The target was the TFIIS N-terminal domain of human Elongin-A2.

Target sequence: STTLHAVEKLQVRLATKTEPKKLEKYLQKLSALPMTADILAETGIRKTVKRLRKHQHVGDFARDLAARWKKLVLVD

Starting antibody Fv: VH: QVQLQQSGPRLVRPSQTLSLTCAISGDSITSRRHWWSWIRQSPSRGLEWLGRTYYLSSWRNKYAVSVESRITVNPDTSRNQFTLQLNSVTPEDTALYYCARLPGPWFDDYDGDYWGQGTLVTVSS VL: QSALTQPASVSGSPGQSITISCTGTSSDVVFAGFVHWYQQHPDKAPKVLLYEDNKRPSGVSSRFSGSKSGNTASLTISGLQAEDQADYHCQSLVLGRGWVFGGGTKLTVL

Predicted structure:
């Protein structure tokens, strides 16, 4: 899907050495996407974002985003 | 303790449907942490992920592009099993087929992978 | 051919270290996700050896380690032992392609 492709591209960018301003920009783009459990399952992007929880500048944003996505995959 | 037991025919004629069953013990097929997957292996293609299903409020399927027009993975909660149906087979579908419980990439902890014993399926006239 | 290239075979002697690579076949074939490694002994199903680039499941020896840099992932086996003789497969999410296994590498211990 269009959203899946966008997530995959952002995932590649987050895996590349990236300055804080670009990290924030990419996380904001991710946050604005209509995320689904299927996209999280397919990509593993939540774990990529979780690795950023310790980052000086984006850590709080990353923590909140990962927590929001956790609800999509833990609802029973 | 988790075990996956495969069953199904070993010879299938071209143009027919290949149908395999994977029965699960020691876990529930509705466990949402896991992908219930089919993978095959042949000398010419190596390992190929074919598709998976998992339960999250509803059953959610994803298939490999190479087979998506021909494949269905069907869960059966009452029998705690899942099946593979691959339509319109050709000799190129000859392979060793595995079912597997694999962790999805969105779960925090790895809790093991479990594989069926494998079924060698030959597609031949 | 797989979108992920591994050497077809690698050999080493007991006690040595060896490395198996896993690389996208072109500049367009890049990892979008984590790399996983599977070990497969003859006549047996594959089993996860390393997950999420370099994490070891319980029971997997620290002799096995992984790394990823750019578009290449590596599995390193130190202190090579006879029981390490097996096939090794990488797997990852590849941009635009989905989940893909590499072609596999047969490790021979001489």

The structures here were modelled, so every effect on binding is a prediction rather than a measurement.

The first mutant, F107Y in the heavy chain, ranked level with the starting design. (HC and LC mark the antibody's heavy and light chains, each numbered sequentially; unmarked residues are the target's.) This CDR-H3 position hydrogen-bonded to Lys47 through its backbone with either ring, so the added hydroxyl apparently had little to do.

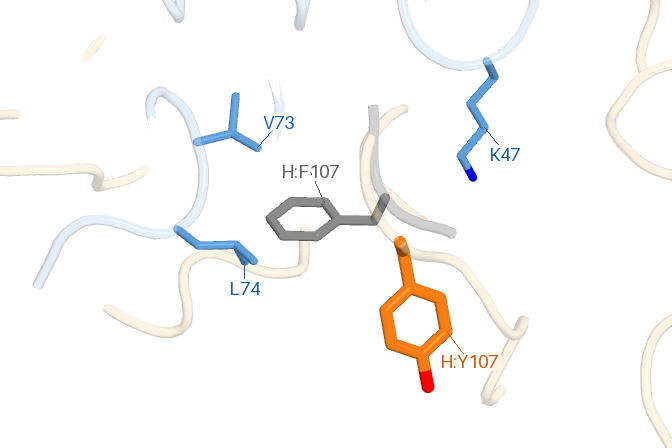
HC F107Y, with the old side chain gray, the new one orange, and target residues Lys47, Val73 and Leu74 blue. Here and below, any dashes link polar atoms that lie close in one sampled model; the discussion ignores those that don't recur across predictions.

Combining HC P105N with LC A32L and W99A also made little difference. HC Asn105 gained a hydrogen bond to the Ala41 backbone, and LC Leu32 traded a backbone bond to Gln11 for packing against Glu8 and Gln11. LC Ala99 lost the tryptophan's hold on Glu42, so gains and losses may have cancelled.

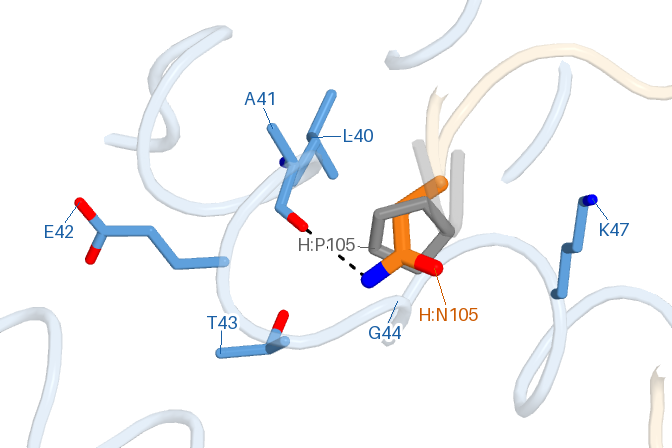
HC P105N beside target residues Leu40 to Gly44 and Lys47.

LC A32L alone scored far below the starting design. The CDR-L1 alanine had bonded to Gln11 through its backbone, but with leucine the antibody could not be placed reliably. Bulk alone is a poor explanation, since the previous mutant had accommodated the same leucine.

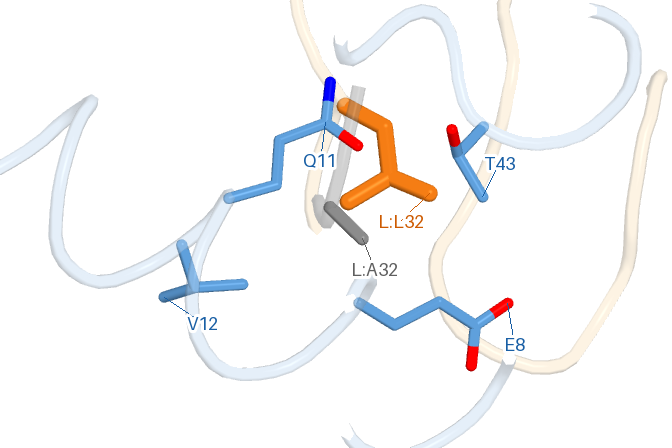
LC A32L near target Glu8, Gln11 and Val12.

With HC R32L, W106M and D108R together, the modelled interaction got much weaker, and no dependable binding arrangement emerged. Originally, HC Arg32 had bonded to the Val73 backbone, HC Trp106 had covered Ala41 and Val73, and HC Asp108 had paired with Arg46 and Lys50. An arginine facing those two positive charges is a plausible culprit, though it was not tested alone.

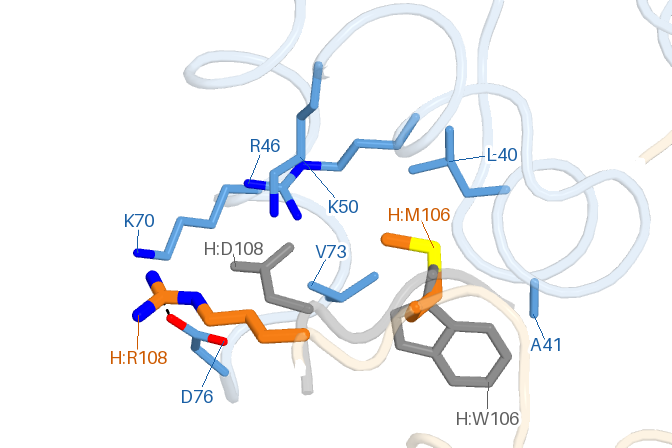
HC W106M and D108R among target Ala41, Arg46, Lys50 and Val73.

HC R32T, in CDR-H1, ranked lower. Threonine touched Val75 but gave up arginine's contact with Leu74 and its bond to the Val73 backbone, probably for lack of reach. The links from HC Tyr54 to Asp38 and from HC Asp108 to Arg46 also disappeared.

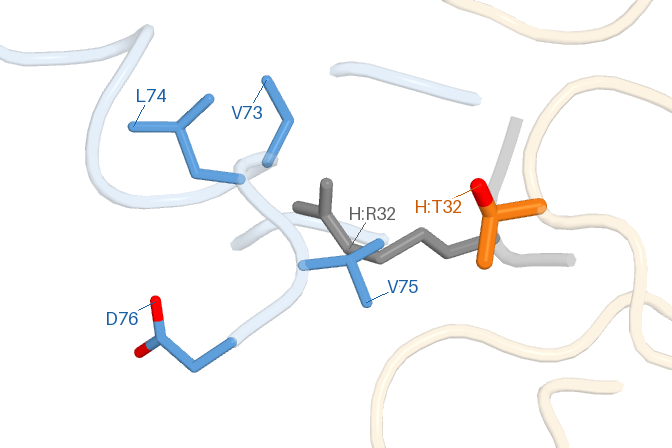
HC R32T alongside target residues Val73 to Asp76.

LC L93R, in CDR-L3, ranked higher and became the working design. Leucine had rested against Thr43, whereas arginine formed salt bridges with both Glu8 and Glu42. A long, positive side chain seemed to suit this acidic patch well enough to outweigh losses elsewhere, including the bridge from HC Asp108 to Arg46.

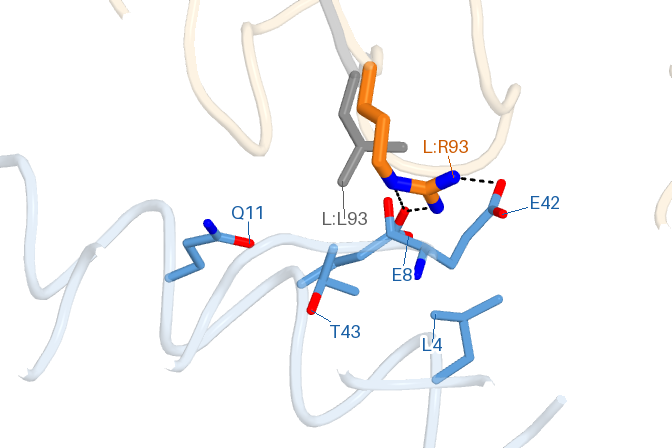
LC L93R with target Glu8, Glu42 and Thr43.

HC F107Q scored about the same as the working design and was not kept. The backbone bond to Lys47 survived, as it had with tyrosine, suggesting that this position did not need an aromatic ring.

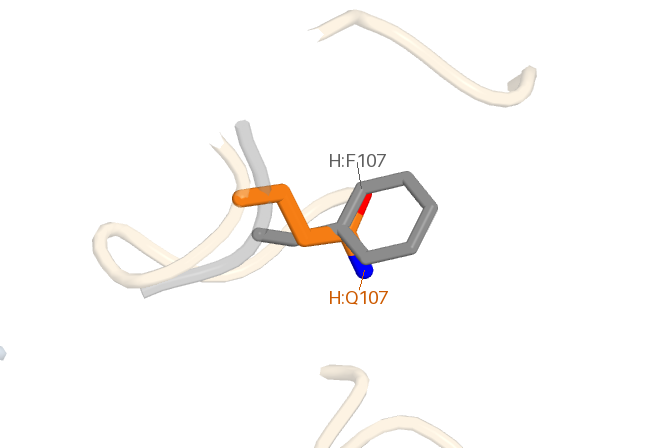
HC F107Q, with no target residue close enough to draw.

A mutant carrying HC W106F, HC D108T and LC L95H weakened the modelled interaction. HC Phe106 kept the tryptophan's packing and added Leu40, while LC His95 hydrogen-bonded to Glu8 but let go of Lys9. HC Thr108 exchanged the Lys50 salt bridge for a backbone bond to Lys47. Losing that charge may have hurt, but the three effects could not be separated.

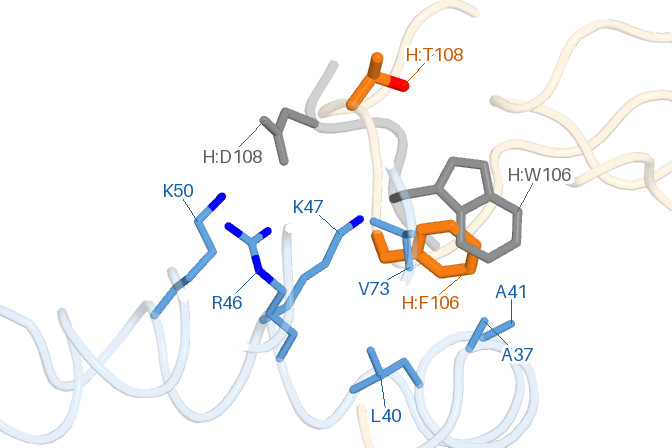
HC W106F and D108T near target Leu40, Lys47, Lys50 and Val73.

HC P105N, now by itself, scored above the working design and was carried forward. Proline had simply leaned on Ala41; asparagine also hydrogen-bonded to its backbone and reached Gly44. Nearby, HC Trp106 gained a backbone bond to Arg46, and HC Asp108 recovered its bridge to that residue. Replacing rigid proline with a hydrogen-bond donor may have helped CDR-H3 settle against the target.

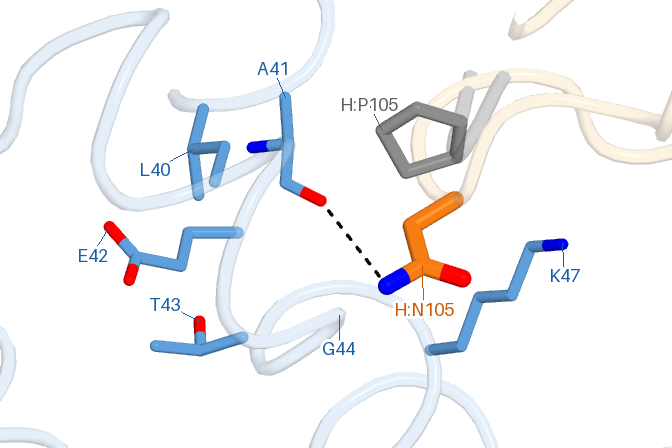
HC P105N with target Ala41, Glu42 and Gly44.

Changing CDR-H1 with HC W35F gave a lower-ranking mutant. Phenylalanine packed against Ala41, which tryptophan had only grazed, so the local contact did not explain the drop. The cost may have arisen elsewhere, as HC Trp106 lost its bond to Arg46 and HC Asp108 lost a bridge to Lys70.

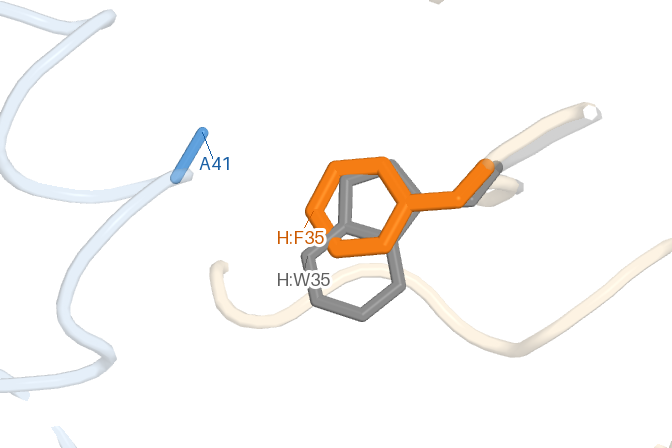
HC W35F next to target Ala41.

Together, HC G104N, W106D and F107Q made the modelled interaction slightly stronger, and all three joined the working design. HC Asn104 met Ala41, where glycine had only brushed Lys47, and HC Gln107 preserved the backbone bond to Lys47. HC Asp106 gave up Ala41 and Val73 for contact with Leu40 and a salt bridge to Arg46. Another acid plausibly suited this basic patch, although the small gain belonged to the whole set.

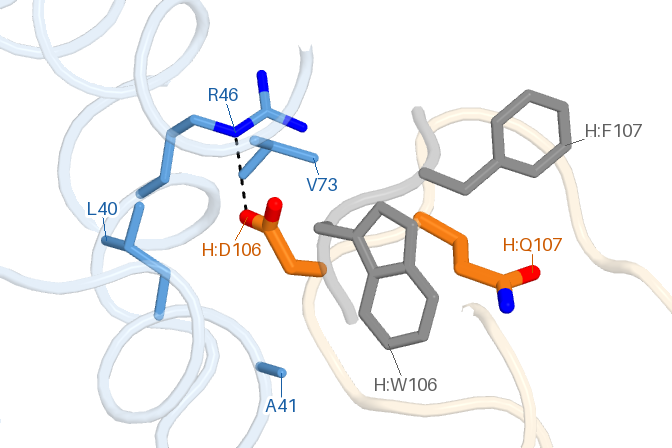
HC W106D and F107Q with target Leu40, Ala41, Arg46 and Val73.

HC R52N, in CDR-H2, left the ranking essentially unchanged. Arginine's salt bridge to Glu42 vanished, and asparagine found no lasting partner. New bridges from HC Arg32 to Asp76 and from HC Lys62 to Asp38 may have compensated.

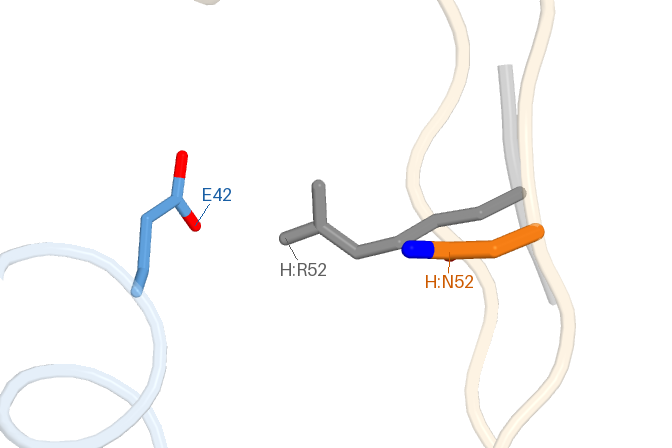
HC R52N beside target Glu42.

The combination of LC A32L, N54S and L95F scored on a par with the working design. LC Leu32 packed against Glu8, Gln11 and Val12, which alanine had hardly reached, and LC Phe95 added Val12 to the leucine's contacts. LC Ser54 lost only a glancing contact with Arg51. Covering more of this helix brought no clear predicted benefit.

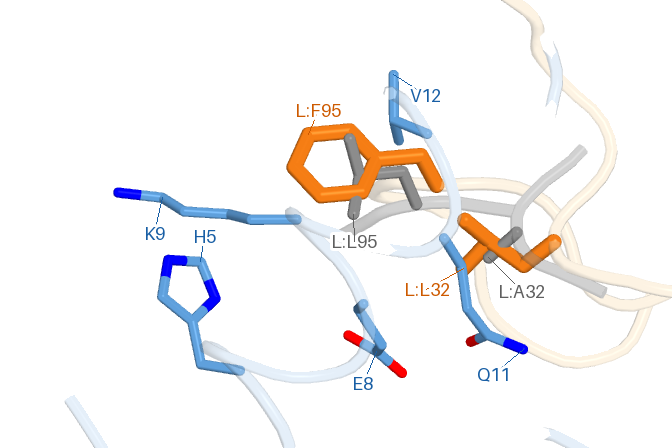
LC L95F and A32L against target Glu8, Lys9, Gln11 and Val12.

HC W35F, HC N104A and LC A32L likewise ranked about even, leaving the working design as it was. HC Phe35 kept Ala41 but lost Glu42, HC Ala104 touched Ala41 as asparagine had, and LC Leu32 lay against Glu8 and Gln11. Two of these changes had hurt on their own, so their effects seemed to depend on the surrounding sequence.

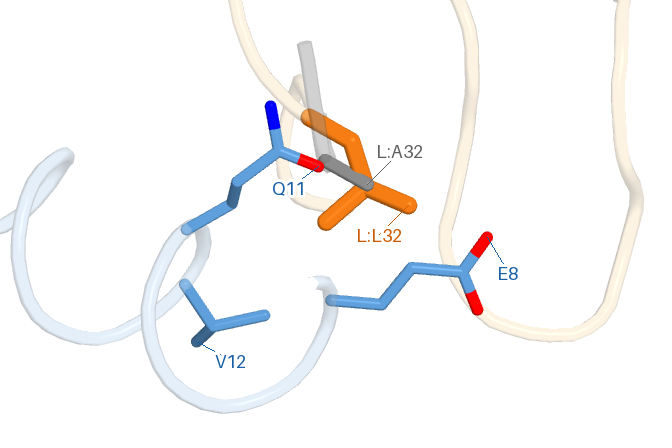
LC A32L facing target Glu8, Gln11 and Val12.

Pairing the reversions HC N105P and D106W with LC V29D produced a mutant that ranked far lower. Proline lost the hydrogen bonds to the Ala41 and Glu42 backbones, though its own backbone found Lys47. Tryptophan returned to Ala41 and Val73 at the expense of both links to Arg46. The CDR-H3 losses seem the likelier cause, since LC position 29 had no stable contact before or after, but an indirect effect remains possible.

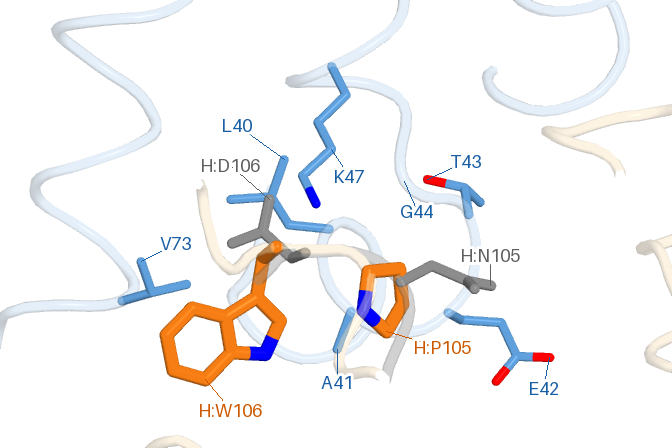
HC N105P and D106W near target Ala41, Glu42, Lys47 and Val73.

With LC R93N, the modelled interaction held roughly steady, and the working design kept its arginine. Asparagine lost both salt bridges but hydrogen-bonded to Glu8, while HC Arg32 and Ser57 gained links to Asp76. A neutral polar contact could apparently stand in for the charge.

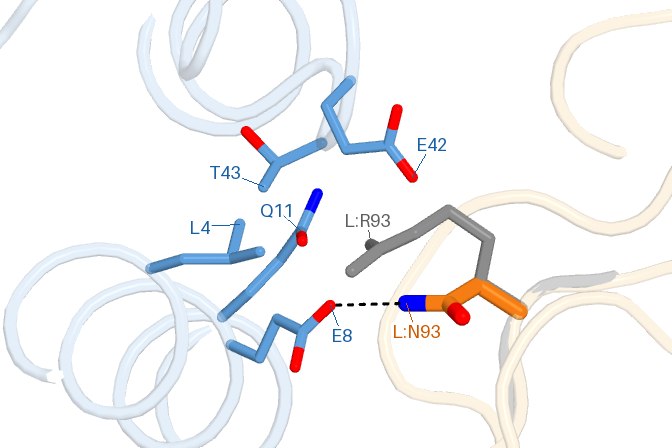
LC R93N with target Glu8, Gln11 and Glu42.

At the same position, LC R93S scored below the working design. Arginine's contacts with Glu8, Glu42 and Thr43 went, and serine made no consistent ones of its own. It was probably too short to reach the acidic patch that arginine and asparagine had both engaged.

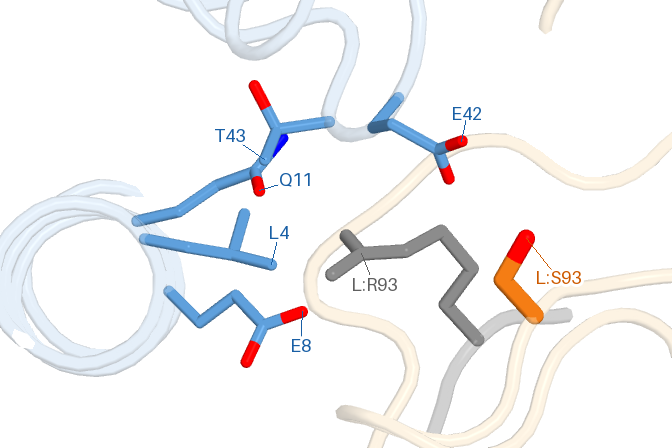
LC R93S near target Glu8, Glu42 and Thr43.

The best design overall carried LC L93R with HC G104N, P105N, W106D and F107Q. It ranked far higher than the start, with a confidently predicted interface.

Final sequence: VH: QVQLQQSGPRLVRPSQTLSLTCAISGDSITSRRHWWSWIRQSPSRGLEWLGRTYYLSSWRNKYAVSVESRITVNPDTSRNQFTLQLNSVTPEDTALYYCARLPNNDQDDYDGDYWGQGTLVTVSS VL: QSALTQPASVSGSPGQSITISCTGTSSDVVFAGFVHWYQQHPDKAPKVLLYEDNKRPSGVSSRFSGSKSGNTASLTISGLQAEDQADYHCQSRVLGRGWVFGGGTKLTVL

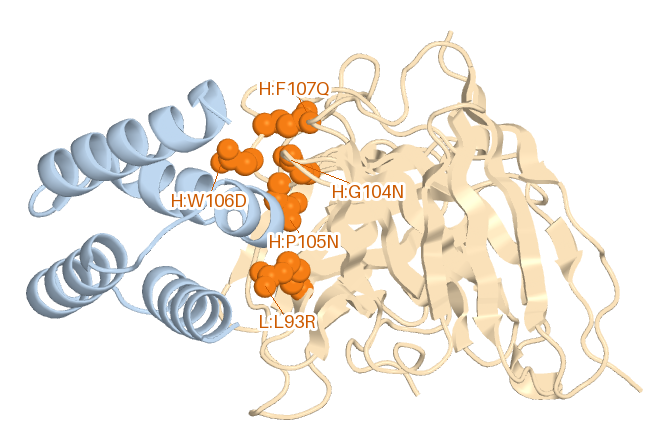
The final complex, with the target pale blue, the antibody pale orange and the changed side chains as orange spheres.

For this target, the predictions favored polar side chains matched to its charged patches. LC position 93 did best with a hydrogen-bond donor able to reach Glu8: asparagine served, as did arginine, which also bridged to Glu42. In CDR-H3, they favored HC Asn105 against the backbone of Ala41 and Glu42 and, less certainly, aspartates at HC 106 and 108 facing the patch of Arg46, Lys50 and Lys70. HC Arg32 and Trp35 were worth keeping, while HC 107 bonded through its backbone and accepted aromatic or polar side chains.

The predictions argued against leucine or serine at LC 93, threonine at HC 32, proline at HC 105, and the combinations that removed the acid at HC 108. Extra hydrophobic bulk at LC 32 came with no gain in any mutant, and with a large predicted loss when added alone.